Scientist: The target is thymidylate kinase from Actinomycetes: MLAERFLRQGLPGRRHLPATAHRRGGHRAVPHHRTAPVADHPAPLMTNGLFIAVEGPNGVGKTTTAARLADRLRASGSAVHVTTEPSGTALGKLIRATESSLTGRALALAVAADRYAHIETEIAPALAAGMTVISDRYVQSSLVLQRLDGLPVREIWHYNAHVPPASLSFYLYHTPQVLRQRLDLRARRSRLEAAGSPEQEIALYEEAFAFLAARGWRQALINCRGLDPDGVATRLLRHLEQLGT

The starting design is a 66-residue minibinder: MKKSFMEKLFESDDPHKELKIYAFKKIKKLLKGDKELEEELFKELKNAKSAEEALVVYVKFRKKAR

This is the structural model for those sequences.
């Protein structure tokens, strides 16, 4: 069902979000650590809120854009939770603290584990409470950064295949020249930030886009050239209005 | 490789048409005269209804040309 949204027939963009056939969500008093559905497959998120991913190469302005989009949505009456990956949990902090020494498959698995915990403990509860969630990075970042670390796309996907799709994923773009200038101003870079060029990250984001589009994920390309953060947020809001059907 | 699809998207005032032309030219060079793949590429780009769909076609055929 989700795989059909963008590519199969070139259908007009009038699709419902994949609401779920399964609704256990909400704030009902059930022990949440044991509330996994009886079925073995991952349950879609049961919510009225939107789950939005903000993606793009280092230096493109993901964090600023997520914050401005949140401000704009809050100003229009939405409850919004902004988050990031790796998460702020103990596991996410460990991943960030060990980025210089944790590599390859070990890093890929750690990031995937953090993502599943992030979904269960932070993203899903916020959505169930009716909030819109904006995540600065999601699975697309693994499909890019772990490729730079030498892993094949199918292996990276295998580790992440049970994550719920975002309601909409935004891929921010800027010129390699601007991205390089912004990165040159940073006092510090992670190992993977130093390993890739803007051109390489852009190309890998193109591949991640196509990979997830083939799997029915709803995604949009956002050209940030000539736009300040409010202009970028306006572009995102237009896409969200179209998604709302 | 100096200019990506997304860089071309950034430069274009009419991204739907210009991106299809860019994608066809870029991949045609890589196909080295394979007329079947060129025809498939043309057909799929013609049917793409957005920059996003054109990107998917571009990536698909870039992989086939490898």
């Amino acid at each position: 069902m989700l795989a059909e949204r963008f590519l199969r027939q070139g259908l007009p963009g009038r699709r419902h979000l994949p609401a779920t056939a399964h609704r256990r969500g909400g704030h009902r008093a059930v022990p949440h650590h044991r509330t996994a559905p009886v079925a073995d497959h991952p349950a879609p998120l049961m919510t009225n809120g939107l789950f939005i991913a903000v993606e793009g190469p280092n230096g493109v302005g993901k964090t600023t854009t997520a914050a401005r989009l949140a401000d704009r949505l809050r100003a229009s009456g939405s409850a919004v939770h902004v988050t990031t990956e790796p998460s702020g949990t103990a596991l996410g902090k460990l991943i960030r603290a060990t980025e210089s020494s944790l590599t390859g498959r070990a890093l890929a698995l750690a990031v995937a584990a953090d993502r599943y915990a992030h979904i269960e403990t932070e993203i899903a509860p916020a959505l169930a409470a009716g909030m819109t969630v904006i995540s600065d990075r999601y699975v697309q970042s693994s499909l890019v950064l772990q490729r730079l670390d030498g892993l094949p796309v199918r292996e990276i996907w295998h580790y992440n295949a049970h994550v719920p799709p975002a309601s909409l994923s935004f891929y921010l773009y800027h010129t390699p020249q601007v991205l390089r200038q912004r990165l040159d101003l940073r006092a510090r870079r992670s190992r993977l930030e130093a390993a890739g060029s803007p051109e390489q990250e852009i190309a890998l984001y193109e591949e991640a886009f196509a990979f997830l589009a083939a799997r029915g994920w709803r995604q949009a390309l956002i050209n940030c050239r000539g736009l300040d953060p409010d202009g970028v947020a306006t572009r995102l809001l237009r896409h969200l209005e179209q998604l709302g059907t | 490789m100096k200019k990506s699809f997304m860089e071309k998207l950034f430069e274009s005032d009419d991204p739907h048409k210009e991106l299809k032309i860019y994608a066809f030219k870029k991949i045609k060079k890589l196909l080295k005269g394979d007329k079947e793949l060129e025809e498939e590429l043309f057909k799929e780009l013609k049917n793409a209804k957005s920059a996003e769909e054109a990107l998917v076609v571009y990536v698909k055929f870039r992989k086939k040309a490898r």

How does it sit?

Colleague: All structures and outcomes here are computed predictions, not measurements. The binder's fourth helix lays L55, V56 and V59 against a target helix bearing E206, E207, F209 and A210. Binder R62 and R66 form salt bridges there, while E52 hydrogen-bonds to the backbone of target L221 on a neighboring strand. The binder's first helix and adjoining loop reach target Y173, P176 and R225.

Scientist: What about E to F at position 53 and R to I at position 66? E53 has no steady contact, and R66 pairs with target E207.

Colleague: That mutant ranks about level with the parent sequence, our running best, which stays unchanged. The binder shifts and F53 meets target L7, perhaps offsetting the lost salt bridge.

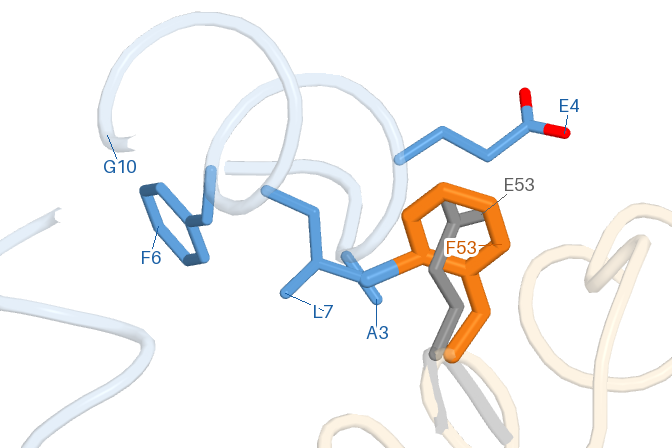
E to F at position 53 near target F6 and L7, with the old side chain gray, the new orange and target residues blue. The close-ups each come from a single predicted structure, whose polar contacts are dashed; only those that persist from model to model count as bonds in the text.

Scientist: Take L to R at position 9, L to F at position 55 and R to F at position 66. Both leucines touch target L221, L55 also meets target E206 and F209, and R66 pairs with E207.

Colleague: It scores far below the parent sequence, with no reliable placement. Charge or extra bulk may disrupt the packing around target L221.

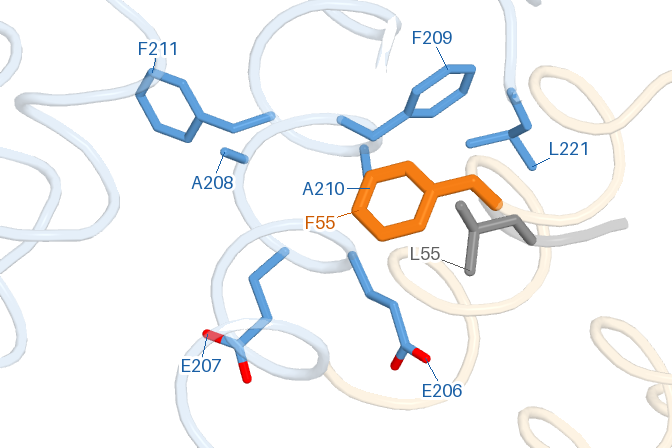
L to F at position 55, overlaid on the earlier pose near target F209 and L221.

Scientist: And E to R at position 53, which lacks a steady partner, with L to D at position 55, against target E206, F209 and L221?

Colleague: Far worse in rank, and the pose is uncertain. Aspartate probably sits badly between hydrophobic side chains and another acid.

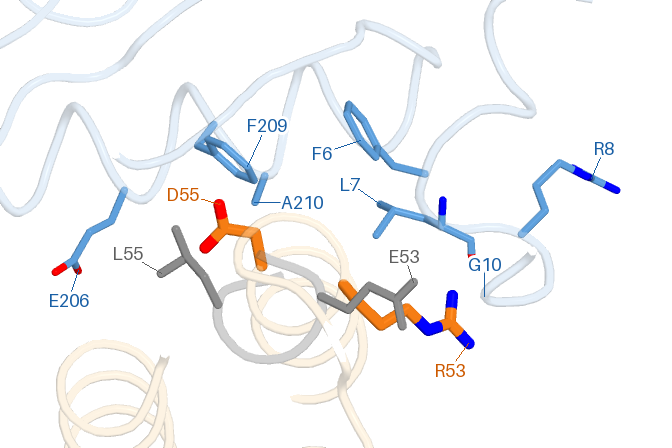
The edits to D55 and R53, overlaid on the earlier pose near target L7, E206 and F209.

Scientist: How about K to Q at position 49 and E to Y at position 52? K49 has no lasting contact; E52 lies against target F209 and A220 and hydrogen-bonds to L221.

Colleague: The pair ranks far worse and has no dependable pose. Tyrosine may be unable to reproduce glutamate's bond to the target backbone.

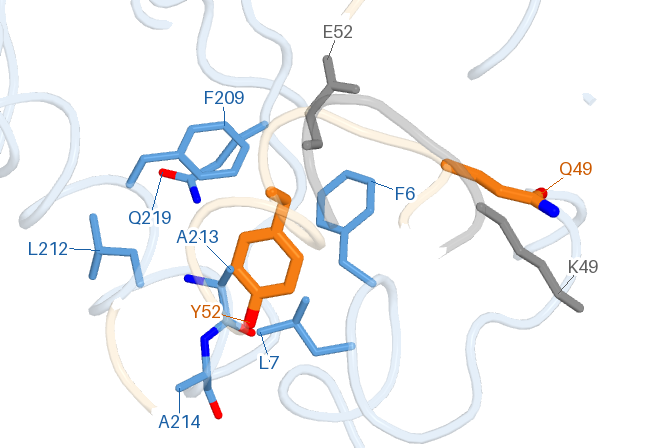
The edits to Y52 and Q49, overlaid on the earlier pose near target F209 and Q219.

Scientist: Consider L to Y at position 9, A to V at position 51 and E to R at position 53. L9 rests on target L221, A51 grazes it, and E53 has no steady partner.

Colleague: This scores below the parent sequence. Binder V51 and F10 gain contact with target L221, and binder S4 bonds to target E206, but Y9 loses its hold. These contacts don't clearly explain the drop.

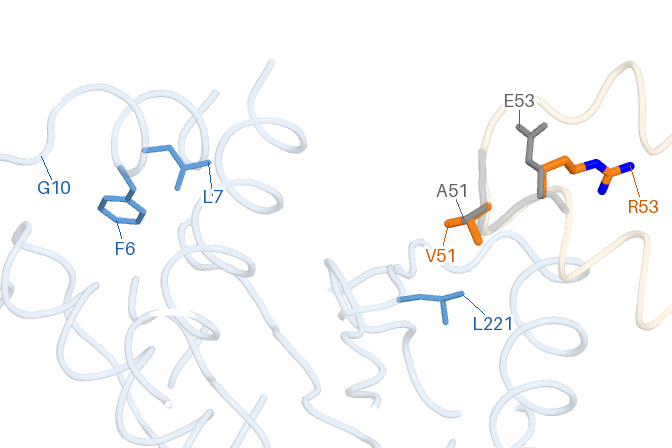
The edits to R53 and V51, with target L7 and L221.

Scientist: What of F to L at position 5, K to R at position 49 and E to K at position 52? F5's backbone bonds to target E206, K49 is unengaged, and E52 bonds to target L221.

Colleague: It falls far below the parent sequence, without a trustworthy pose. I suspect the charge reversal, since lysine's side chain cannot accept a backbone hydrogen bond.

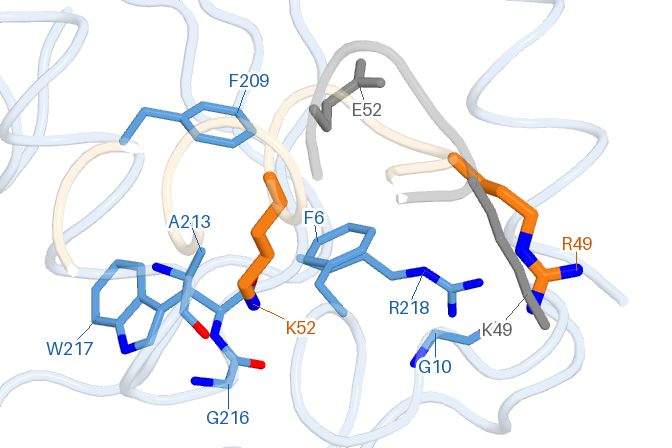
The edits to K52 and R49, overlaid on the earlier pose near target F209 and R218.

Scientist: Suppose we combine L to Y at position 9, which touches target L221, and R to Q at position 66, which pairs with target E207?

Colleague: The ranking hardly moves, so the parent sequence stays. Both contacts vanish, but the binder shifts, bringing its S4 to target E206 and its F10 to target L221, which may compensate.

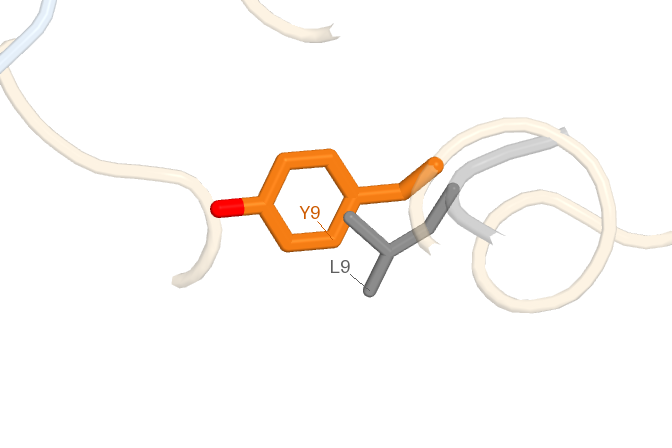
L to Y at position 9, with the old binder overlaid on the new pose.

Scientist: And E to T at position 52 with L to F at position 55? Both original residues touch target F209 and L221.

Colleague: That mutant ranks far worse and cannot be placed confidently. Threonine may be too short to reach the strand, and phenylalanine too bulky for leucine's space.

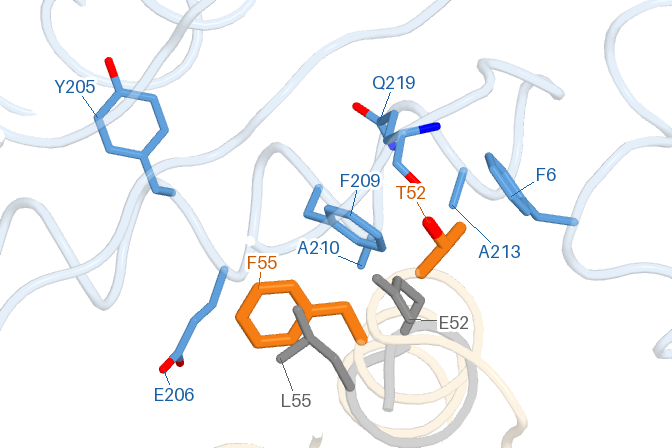
The edits to T52 and F55, overlaid on the earlier pose near target E206 and F209.

Scientist: What about E to Q at position 7, beside target P176, and V to T at position 59, against target E206, E207 and A210?

Colleague: It scores far below the parent sequence, and its placement is unclear. Threonine is about valine's size, so its hydroxyl may be unwelcome against target A210, though neither edit is tested alone.

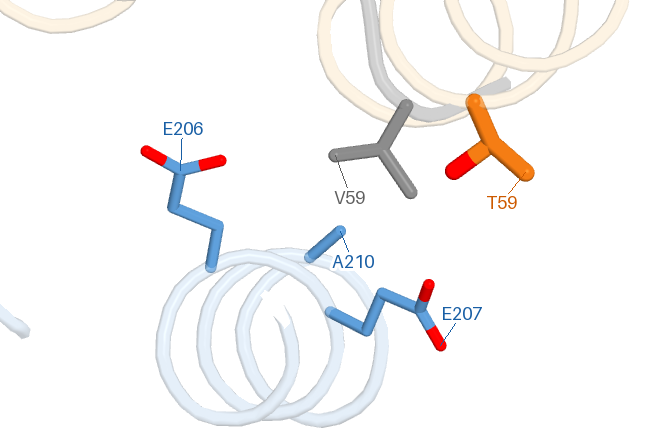
V to T at position 59, with target E206, E207 and A210.

Scientist: Take L to H at position 55 and V to Q at position 56. Both touch target F209, with L55 also on target L221 and V56 on A210.

Colleague: The result ranks far worse, with no convincing pose. Polar side chains probably cover this hydrophobic patch poorly.

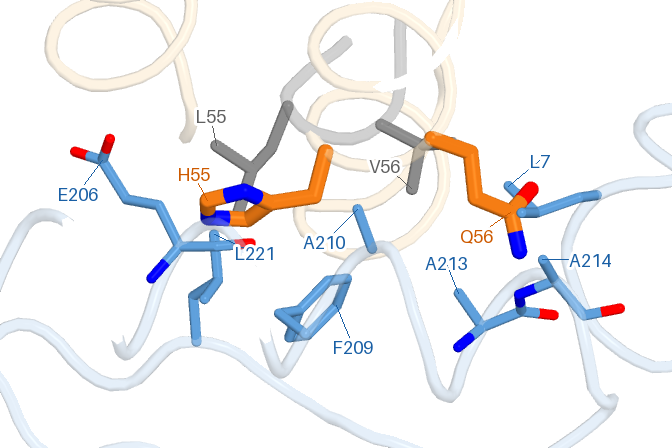
The edits to H55 and Q56, overlaid on the earlier pose near target F209, A210 and L221.

Scientist: How about F to D at position 10, E to Q at position 53 and V to M at position 59? F10 touches target Y173, N223 and R225, E53 nothing steadily, and V59 the patch around target A210.

Colleague: It ranks worse, and the pose is unresolved. Lost aromatic packing or crowding by methionine could be responsible.

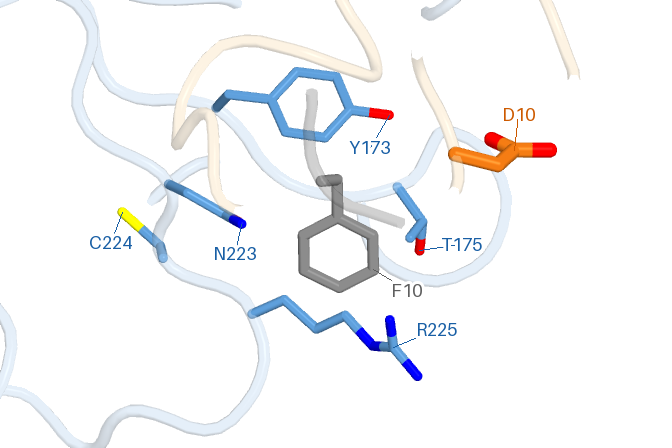
F to D at position 10, overlaid on the earlier pose near target Y173, N223 and R225.

Scientist: Consider E to Q at position 40 and Y to K at position 58. E40 has no steady contact, and Y58 only brushes target E206.

Colleague: This ranks far better and becomes the parent sequence. K58 lies against target E206 and forms a salt bridge with it. The binder shifts, its R62 bonds to the backbone of target A203, and its M6 loses its contacts. Charge pairing is the likeliest reason, although Q40 may contribute.

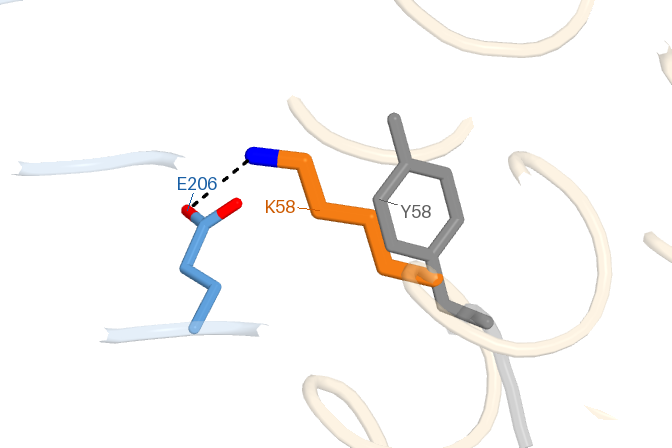
Y to K at position 58, with target E206.

Scientist: And K to A at position 28 with L to K at position 30? Both sit in the binder's second helix without lasting target contacts.

Colleague: It scores about the same and isn't carried forward. Neither new residue engages the target, and binder K58 loses its packing on target E206 but keeps the salt bridge.

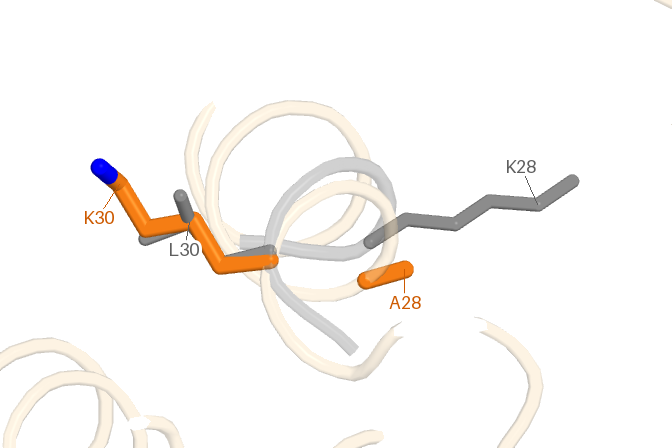
K to A at position 28 and L to K at position 30.

Scientist: What of A to F at position 51, V to F at position 59 and R to E at position 62? A51 skims target L221, V59 meets A210, and R62 touches A203 while pairing with target E206 and E207.

Colleague: That lands far below the parent sequence, with no reliable pose. The target's acids would likely repel E62, and the rings may crowd the interface.

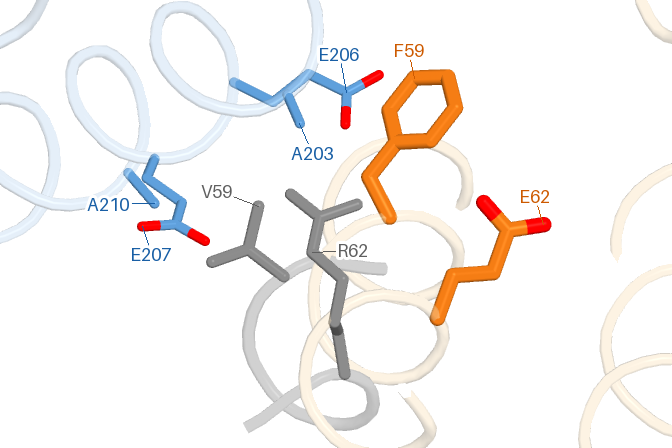
The edits to F59 and E62, overlaid on the earlier pose near target E206, E207 and A210.

Scientist: Take I to A at position 21, Y to Q at position 22 and K to E at position 26. None of these second-helix residues steadily touches the target.

Colleague: The mutant scores above the parent sequence and replaces it. The new residues make no steady target contacts either, so their contacts don't explain the gain.

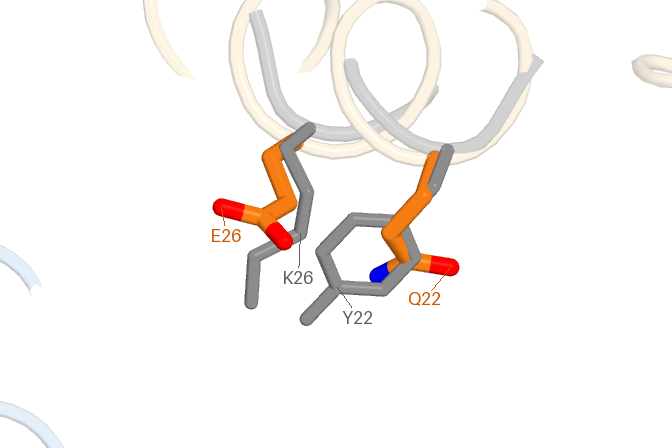
Y to Q at position 22 and K to E at position 26.

Scientist: How about V to L at position 59, against target A210, and R to I at position 62, which pairs with target E206 and E207?

Colleague: It ranks far worse, leaving the placement in doubt. Isoleucine cannot form those salt bridges, and leucine may overfill valine's spot.

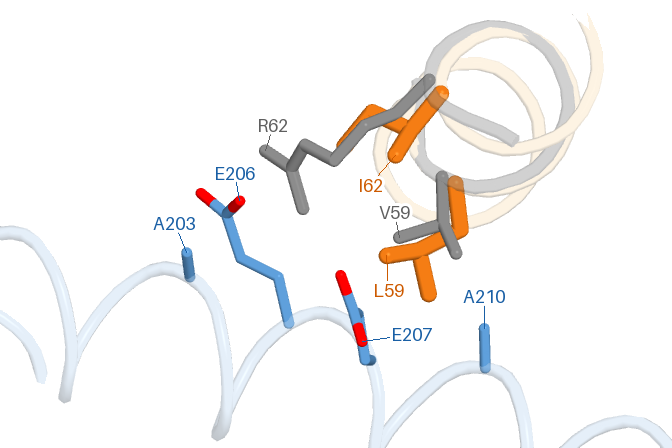
The edits to I62 and L59, overlaid on the earlier pose near target E206, E207 and A210.

Scientist: And S to E at position 4, F to L at position 5 and F to E at position 10? In this parent sequence, none has a steady target contact.

Colleague: Essentially a tie, so the parent sequence stands. The pose shifts and all three stay unengaged, suggesting that they now matter little to the interface.

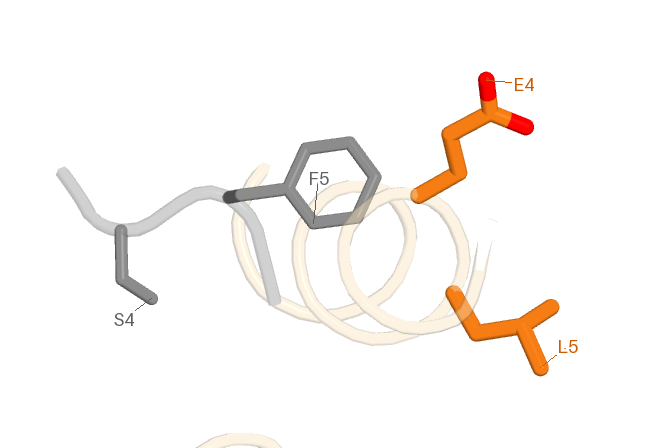
The edits to E4 and L5, with the old binder overlaid on the new pose.

Scientist: Consider L to N at position 55, V to I at position 56 and R to W at position 62. L55 and V56 touch target F209, while R62 pairs with target E206 and E207.

Colleague: This scores far below the parent sequence and lacks a credible pose. Losing both leucine's packing and arginine's charge is a plausible cause.

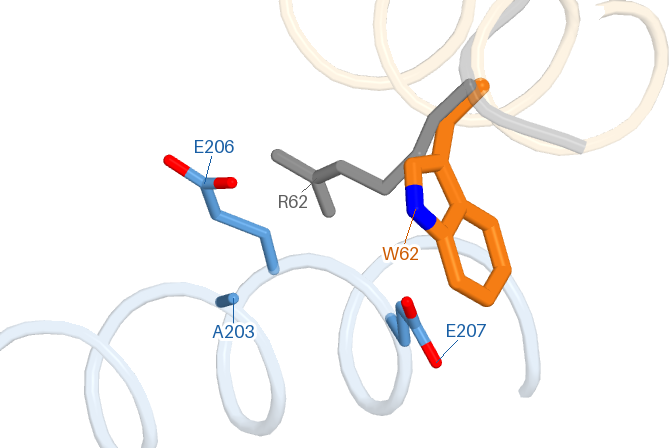
R to W at position 62, overlaid on the earlier pose near target A203, E206 and E207.

Scientist: Which design is best overall?

Colleague: The one carrying A21, Q22, E26, Q40 and K58: MKKSFMEKLFESDDPHKELKAQAFKEIKKLLKGDKELEEQLFKELKNAKSAEEALVVKVKFRKKAR

It ranks far better than the start, with a confidently predicted interface built on the fourth helix, plus a salt bridge from binder E18 to target R225.

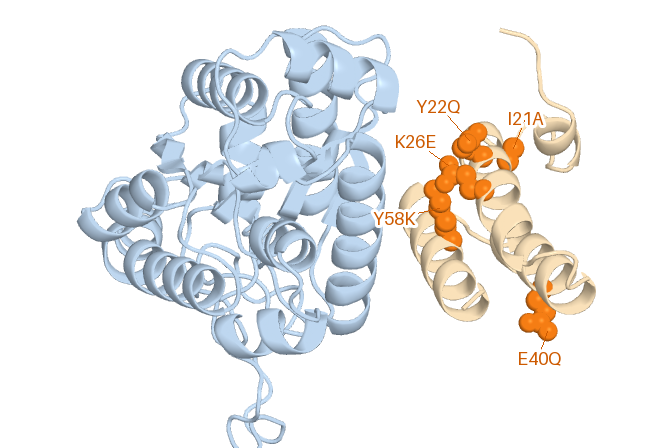
The final complex, with the target pale blue, the binder pale orange and side chains that differ from the start as orange spheres.

Scientist: So what does this target want from a binder?

Colleague: The predictions favor a helix with glutamate at position 52 to bond to the backbone of target L221, leucine at 55 and valine at 56 against target F209, and a small hydrophobic valine at 59 against target A210. They also favor positive side chains facing the target's acids: lysine at 58 for E206, and arginine at 62 for E206 and E207. Binder position 66 looks more forgiving.

Because the edits come in groups, individual roles are inferred. Still, the predictions argue against replacing binder E52, putting polar or bulkier residues at 55, 56 or 59, or removing the positive charge at 62.